A lysine on a strand of the target, a TnsA endonuclease N-terminal domain-containing protein, forms a salt bridge with the starting nanobody, whose CDR3 loop also covers tyrosines and aliphatic side chains.

Target: MKKYPRVGRYIIQNKEKYVANLQECEYRSSWELKYMKYLDTHPNVIEWGSENVIIPYYNPAEKKTRRYFVDFYVKVKSTTGEYKKYIVEVKPAVQCKPPRKPKKQTPGYVKKLKSFIMNQAKWKAARKWAEKRGMEFIILTEKELGIPSKKYKKLL

Starting nanobody: DVQLVESGGGLVQPGGSLRLSCAASGFTSSIYWTGWFRQAPGKEREFIGAIFRSGGSTYYAVSEKGRFTISRDNSKNTLYLQMNSLRPEDTAVYYCAASDFALNFRDPSLYNYWGQGTLVTVSS

Here is the predicted structure of the unmutated complex.
């Protein structure tokens, strides 16, 4: 069995803010852990949960309907006192763009392309799901989280 | 204490250019966005663009792409907004802002720190 992905359990400090199963708050990377710590401790984060929003989507690469477990749900109190709700995906910036096409098609390229197609389908469904509920779907990358890019390559 | 002070506003003719400055101090977090917003009389505060504090990643409102450039001088802790091809519709108070919310950097209600603003008037 591979040593990757790295899986650890985050011990929530502010349990009253967490709106999912306390025993199943697991991270798969150091930057998911960094974001969990941010959510847990930021004074304007009122509620958050890990993988507690499930959105059906059609995966065109598989021609099947699948379920998307969004990385995070977040409710904040803005600086104007307004409550705002988000569903959040944490994803390396490189995976938010189509993979560069090589001169010869490789199994690695095909895998990356299928993953990209799947992600676009998931994210389209997530944007519609959020809009219907007065929420916003956002994607955060290593750039928004201030994480050195080499660390996110080891998610598996 | 985080402090942001804008300068460089003034009167400019249509088609002209202007460079705004934002002197920043007091940041303690590694997760910060700094950016520019503007507000015309009677209108909502409008996102122009933002840059991640450590430099490199710059994001612009779609409507402003190509005319405005955001840059940062880390040695002076100064954020710049270069505005070209100015139009009367660009007349507004321009604000520098910063956020430690790791969420939507386009949303002004998620910015914790604001400058006092600098007025830009585009008129013949």
């Amino acid at each position: 069995m591979k040593k990757y992905p790295r899986v650890g359990r985050y011990i929530i400090q502010n349990k009253e803010k967490y709106v999912a199963n306390l025993q199943e708050c697991e991270y798969r990377s150091s930057w998911e852990l960094k974001y969990m710590k941010y959510l847990d401790t930021h004074p304007n984060v009122i509620e958050w949960g890990s993988e507690n929003v499930i959105i059906p989507y059609y995966n065109p690469a598989e021609k099947k309907t699948r379920r998307y477990f969004v990385d995070f749900y977040v409710k904040v109190k803005s600086t104007t006192g307004e409550y705002k709700k988000y569903i959040v995906e944490v994803k390396p910036a490189v995976q938010c763009k189509p993979p560069r096409k090589p001169k010869k098609q490789t199994p690695g390229y095909v895998k990356k392309l299928k993953s990209f197609i799947m992600n676009q389908a998931k994210w389209k469904a997530a944007r519609k799901w959020a809009e219907k509920r007065g929420m916003e779907f956002i994607i955060l990358t290593e750039k928004e989280l201030g994480i050195p890019s080499k660390k996110y390559k080891k998610l598996l | 204490d985080v402090q942001l002070v804008e300068s460089g506003g003034g009167l400019v003719q249509p088609g002209g250019s202007l460079r705004l400055s934002c002197a920043a101090s007091g940041f303690t977090s590694s997760i910060y966005w700094t950016g520019w917003f503007r507000q015309a009389p009677g209108k909502e505060r409008e996102f122009i663009g933002a840059i991640f504090r450590s430099g490199g990643s710059t994001y612009y409102a779609v409507s402003e792409k190509g005319r405005f450039t955001i840059s940062r001088d880390n040695s002076k802790n100064t954020l710049y907004l270069q505005m070209n091809s100015l139009r009367p519709e660009d007349t507004a108070v321009y604000y520098c802002a910063a956020s430690d919310f790791a969420l939507n950097f386009r949303d002004p209600s998620l910015y914790n720190y604001w400058g006092q603003g600098t007025l830009v008037t585009v008129s013949s």

Nothing here was measured: structures and outcomes alike are computed predictions. Numbering is sequential along each chain. Edited residues are always the binder's, and the residues they touch are the target's. Edits lie in CDR3 unless otherwise placed.

Problem: Leu110 rests against target Ser78. What does aspartate in place of Leu110 do?

Solution: The design ranks far lower, with no reliable pose. Charge is probably costly where the leucine packs.

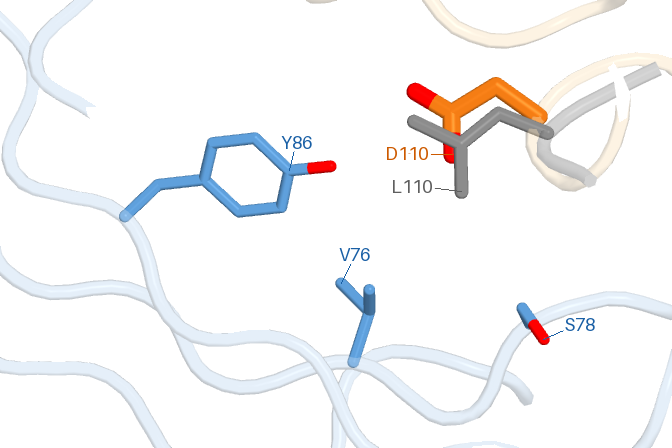
Aspartate (orange) in place of Leu110 (gray), overlaid on the parent pose, with target Val76, Ser78 and Tyr86 (blue). Each close-up shows one of several predicted models, with close polar atoms joined by dashes; some don't hold up in repeat predictions, and the text doesn't count them.

Problem: Asp100 hydrogen-bonds to target His42. How does threonine in place of Asp100 fare?

Solution: Predicted binding is stronger, and this becomes the parent sequence, the base for further edits. Threonine keeps that bond and adds backbone hydrogen bonds to Tyr38 and His42. A small, neutral side chain may seat the loop better.

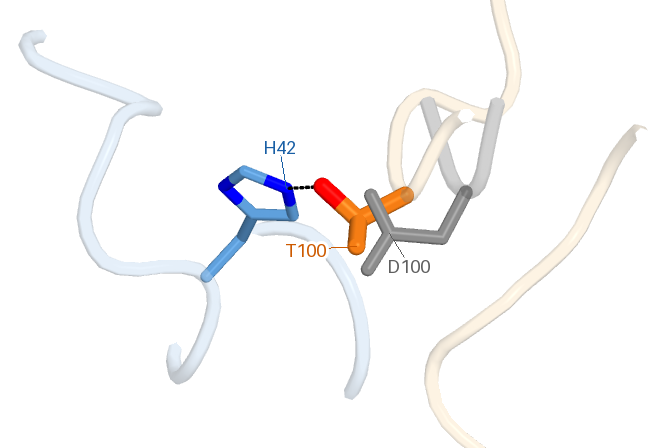
Threonine in place of Asp100, with target His42.

Problem: Phe101 lies against His42, Asn44 and Val76, Phe105 has no lasting contact, and Ser109 hydrogen-bonds to Thr79 and Lys84. What about arginine in place of Phe101, aspartate in place of Phe105 and asparagine in place of Ser109?

Solution: The design is far inferior by the score and cannot be placed with confidence. Losing the Phe101 ring is a plausible but unisolated cause.

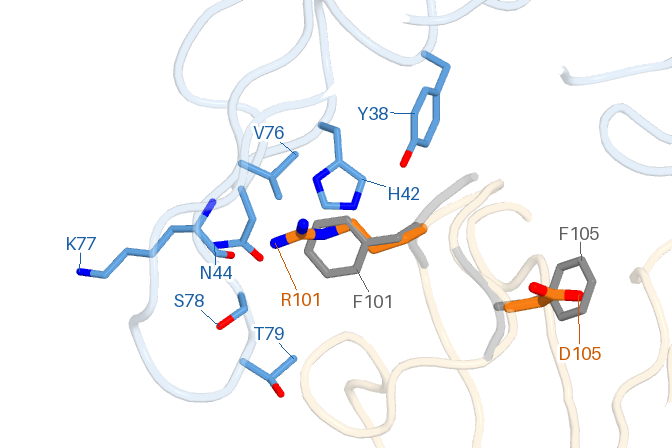
Arginine 101 and aspartate 105 on the parent pose, with target His42, Asn44 and Val76.

Problem: Trp33 (CDR1) touches Glu144, Ser57 (CDR2) touches Lys143, and Ser109 bonds to Thr79 and Lys84. What follows from arginine in place of Trp33, aspartate in place of Ser57 and asparagine in place of Ser109?

Solution: The design ranks about level, so the parent sequence stays. Arg33 leaves Glu144, while Asp57 still meets Lys143. Asn109 keeps the Thr79 backbone bonds and trades Lys84 for contact with Thr80. New packing by binder Tyr32 and Phe52 may offset the losses.

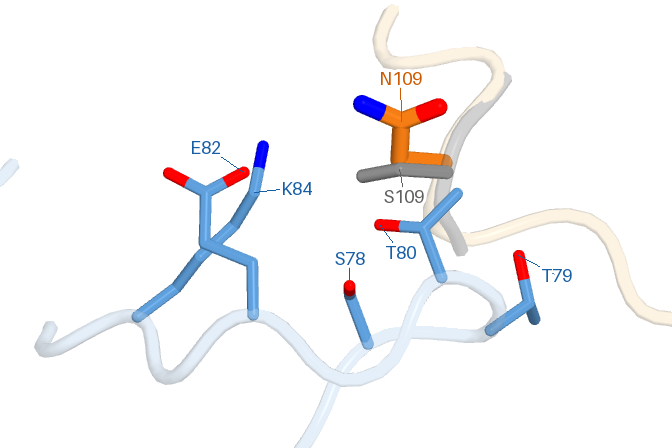
Asparagine in place of Ser109, with target Thr79, Thr80 and Lys84.

Problem: Thr100 bonds to Tyr38 and His42, and Phe101 covers His42, Asn44 and Val76. How do tyrosine in place of Thr100 and arginine in place of Phe101 fare?

Solution: Predicted binding is much weaker, and no dependable pose emerges. Crowding at 100, charge at 101 or both could be responsible.

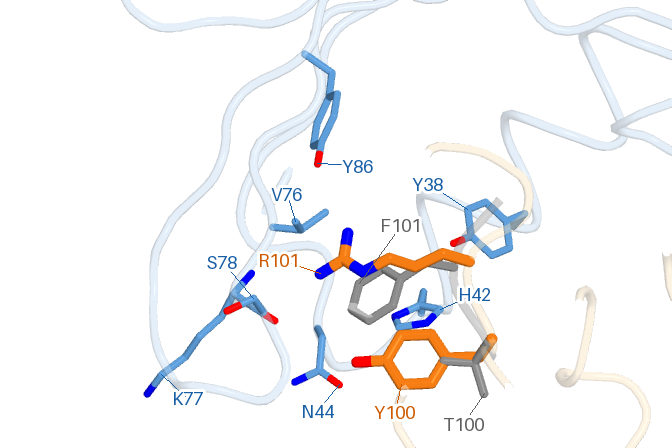
Tyrosine 100 and arginine 101 on the parent pose, with target Tyr38, His42 and Val76.

Problem: What does glutamate in place of Thr100, the partner of Tyr38 and His42, do?

Solution: It ranks lower. Only the backbone bond to His42 survives, suggesting that a long acidic side chain fits less well than threonine's compact, hydroxyl-bearing one.

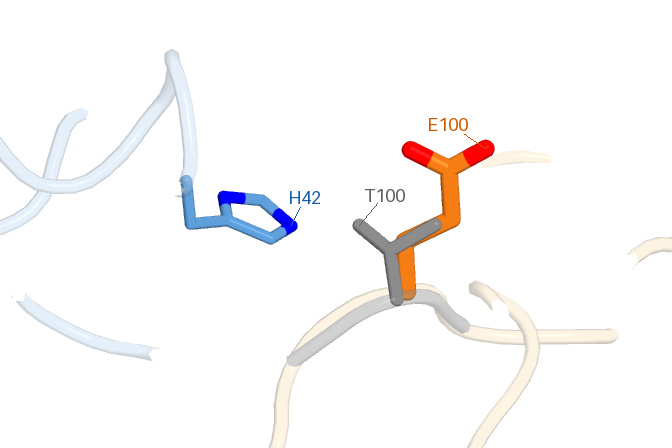
Glutamate in place of Thr100, with target His42.

Problem: Asn104 hydrogen-bonds to Glu136, and Leu110 touches Ser78. What about tyrosine in place of Asn104 with serine in place of Leu110?

Solution: The pair ranks far lower and leaves the pose uncertain. This fits a need for leucine at 110, though the bulky tyrosine may also contribute.

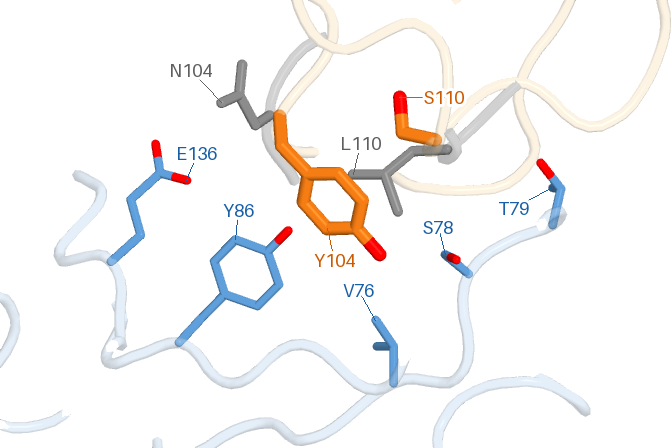
Tyrosine 104 and serine 110 on the parent pose, with target Ser78, Tyr86 and Glu136.

Problem: Asp107 makes the salt bridge with target Lys84. What happens with serine in place of Asp107?

Solution: Predicted binding is far weaker. Serine still hydrogen-bonds to Lys84, so the charge pairing appears to be what matters. Binder Ser57 also loses contact with Lys143.

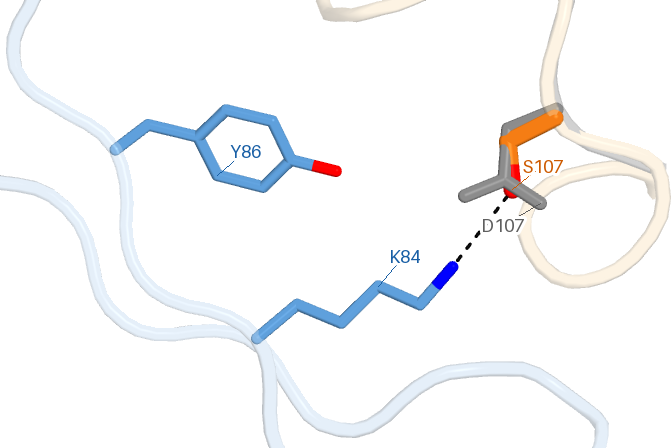
Serine in place of Asp107, with target Lys84 and Tyr86.

Problem: Tyr32 (CDR1) and Ala102 touch Tyr38, Ala102's backbone bonds to Tyr35 and Tyr38, and Leu103 meets Val76, Tyr86 and Ile138. How do lysine in place of Tyr32, leucine in place of Ala102 and valine in place of Leu103 fare?

Solution: The design is superior by the score and becomes the parent sequence. Leu102 keeps the backbone bonds and lies against both helical tyrosines, whereas Lys32 has no stable contact and Val103 retains only Tyr86. The added nonpolar packing may explain the gain, but no edit is isolated.

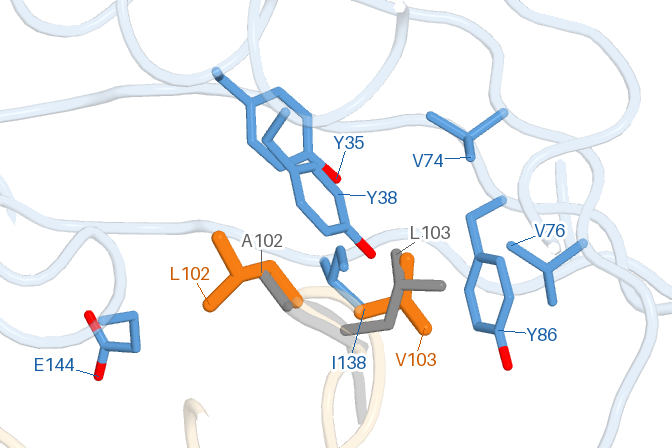
Leucine 102 and valine 103, with target Tyr35, Tyr38, Val76 and Tyr86.

Problem: Trp33 touches Glu144, and Val103 touches Tyr86. What comes of tyrosine in place of Trp33 with leucine in place of Val103?

Solution: The design ranks higher, and both edits enter the parent sequence. Leu103 regains Val76, binder Lys32 reaches Tyr38, and Tyr33 makes no persistent contact. Leucine may cover the strand surface better, although either edit could contribute.

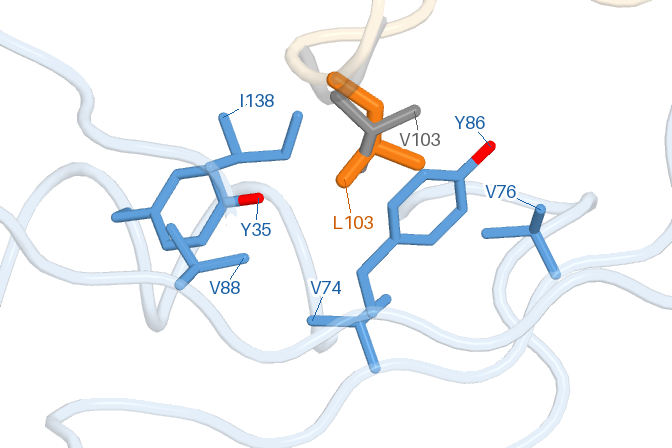
Leucine in place of Val103, with target Val76, Tyr86 and Ile138.

Problem: Asn104 lies against Glu136 and hydrogen-bonds to it. What about leucine in place of Asn104?

Solution: Predicted binding is weaker. Leucine contacts Tyr86 and Ile138 instead, and binder Tyr59 loses its bond to Glu144. The new packing apparently does not repay the lost hydrogen bonds.

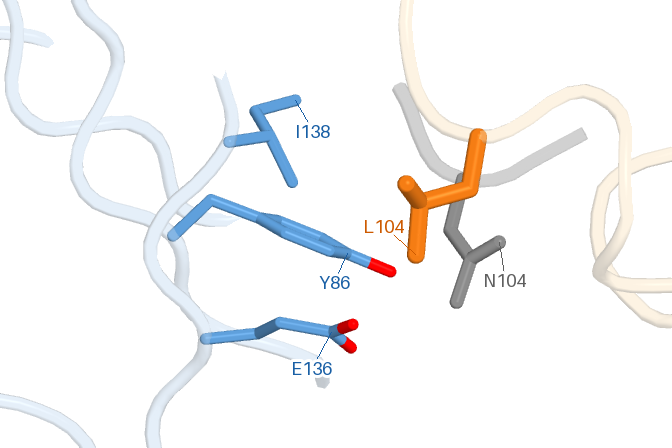
Leucine in place of Asn104, with target Tyr86, Glu136 and Ile138.

Problem: Leu103 sits on Val76 and Tyr86, and Tyr111's backbone bonds to Thr79. What do serine in place of Leu103 and lysine in place of Tyr111 do?

Solution: The result is far inferior by the score, without a trustworthy pose. Serine probably sacrifices hydrophobic packing, but the lysine's share is unknown.

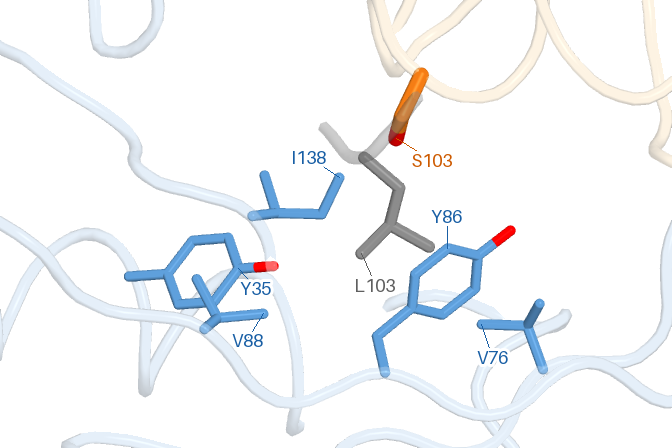
Serine in place of Leu103 on the parent pose, with target Val76 and Tyr86.

Problem: Thr100 bonds to Tyr38 and His42, while Leu103 touches Val76 and Tyr86. How about leucine in place of Thr100 and alanine in place of Leu103?

Solution: This ranks much lower. Leu100 keeps only the backbone bond to His42, and Ala103 reaches only Tyr86. Both the missing hydroxyl and the reduced packing may count.

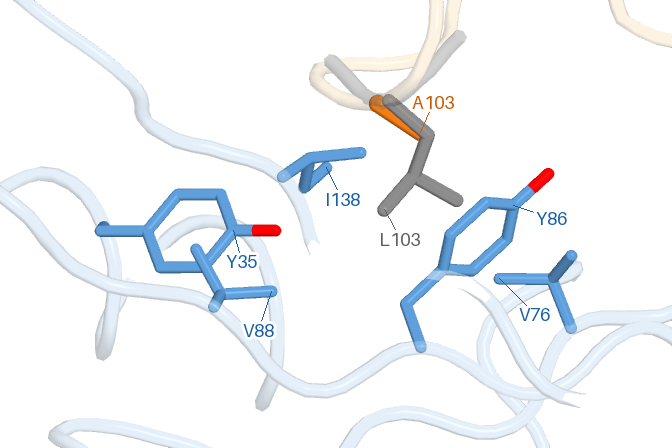
Alanine in place of Leu103, with target Val76 and Tyr86.

Problem: Leu102 nestles against Tyr35 and Tyr38. What does glutamine in place of Leu102 do?

Solution: Predicted binding is much weaker. Glutamine keeps both tyrosines, adds Leu145 and bonds to Glu144's backbone, so its own contacts do not explain the drop. Burying an amide may be costly, and binder Lys32 and Thr100 both lose Tyr38.

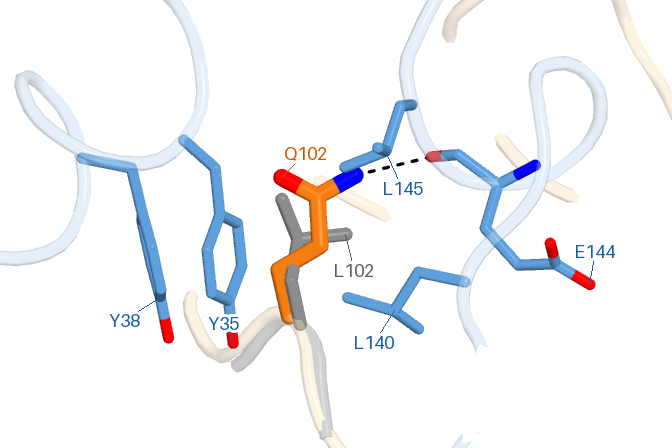
Glutamine in place of Leu102, with target Tyr35, Tyr38, Glu144 and Leu145.

Problem: Lys32, Thr100 and Leu102 all contact Tyr38, with Thr100 also bonding to His42 and Leu102 to Tyr35. What follows from tyrosine in place of Lys32, aspartate in place of Thr100 and proline in place of Leu102?

Solution: The design ranks far lower, and the nanobody shifts. Proline, lacking an amide hydrogen, loses the backbone bonds to both tyrosines. Asp100 keeps only a side-chain bond to His42, and Tyr32 merely grazes Tyr38. The lost backbone bonds are a likely cause.

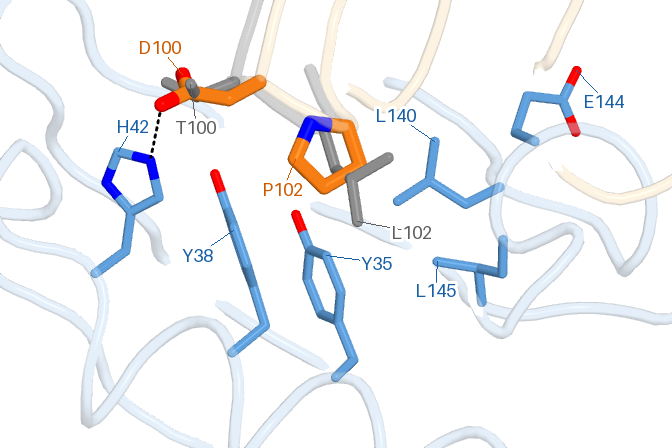
Proline 102 and aspartate 100, with target Tyr35, Tyr38 and His42.

Problem: How does aspartate in place of Leu102, against Tyr35 and Tyr38, fare?

Solution: It is far inferior by the score. The tyrosine contacts persist, although binder Thr100 loses its bond to Tyr38. Stripping water from a carboxylate beside aromatic rings is probably expensive.

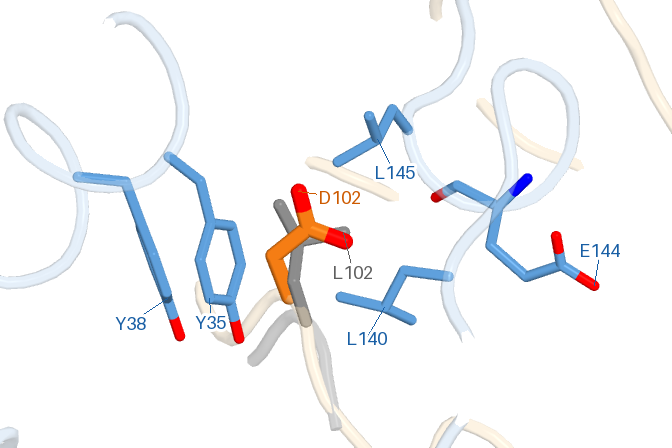
Aspartate in place of Leu102, with target Tyr35, Tyr38 and Glu144.

Problem: Ser109 hydrogen-bonds to Thr79 and Lys84. What about glutamine in place of Ser109?

Solution: Predicted binding is essentially unchanged, and the edit is not kept. Glutamine preserves those bonds and adds one to Glu82, which may gain little over bonding to water.

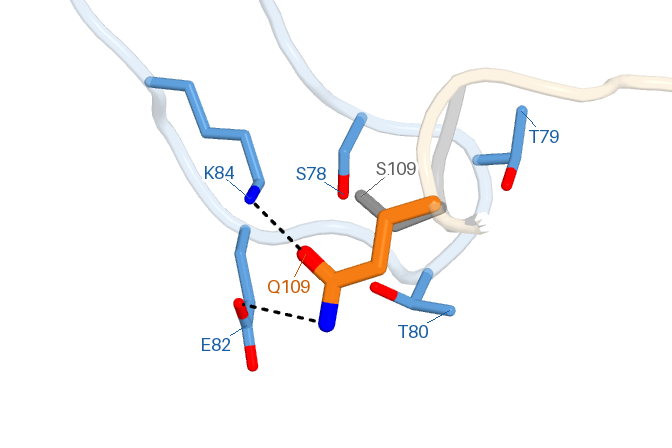
Glutamine in place of Ser109, with target Thr79, Glu82 and Lys84.

The best design carries lysine in place of Tyr32, tyrosine in place of Trp33, threonine in place of Asp100 and leucine in place of Ala102. It ranks far higher than the start, with a confidently predicted interface.

Final nanobody: DVQLVESGGGLVQPGGSLRLSCAASGFTSSIKYTGWFRQAPGKEREFIGAIFRSGGSTYYAVSEKGRFTISRDNSKNTLYLQMNSLRPEDTAVYYCAASTFLLNFRDPSLYNYWGQGTLVTVSS

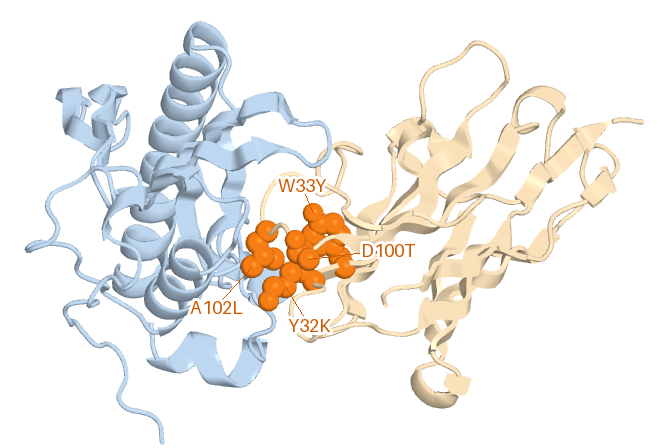
The final complex, with the target pale blue, the binder pale orange and side chains changed from the start as orange spheres.

The predictions favor an interface carried by CDR3. Its nonpolar core is Leu102 against target Tyr35 and Tyr38, with Leu110 on Ser78. Phe101 near His42 and Leu103 on Val76 and Tyr86 seem to belong there too, though they change only in combined edits. Around this core, the preferred polar residues are a compact threonine at 100 for His42, asparagine at 104 for Glu136 and a negative charge at 107 for Lys84. Position 109, which holds Thr79 through its backbone, tolerates other polar side chains, and 33 appears flexible. The predictions disfavor polar or charged side chains at 102, acids at 100 or 110, loss of the salt bridge, and probably proline at 102 or very small residues at 103.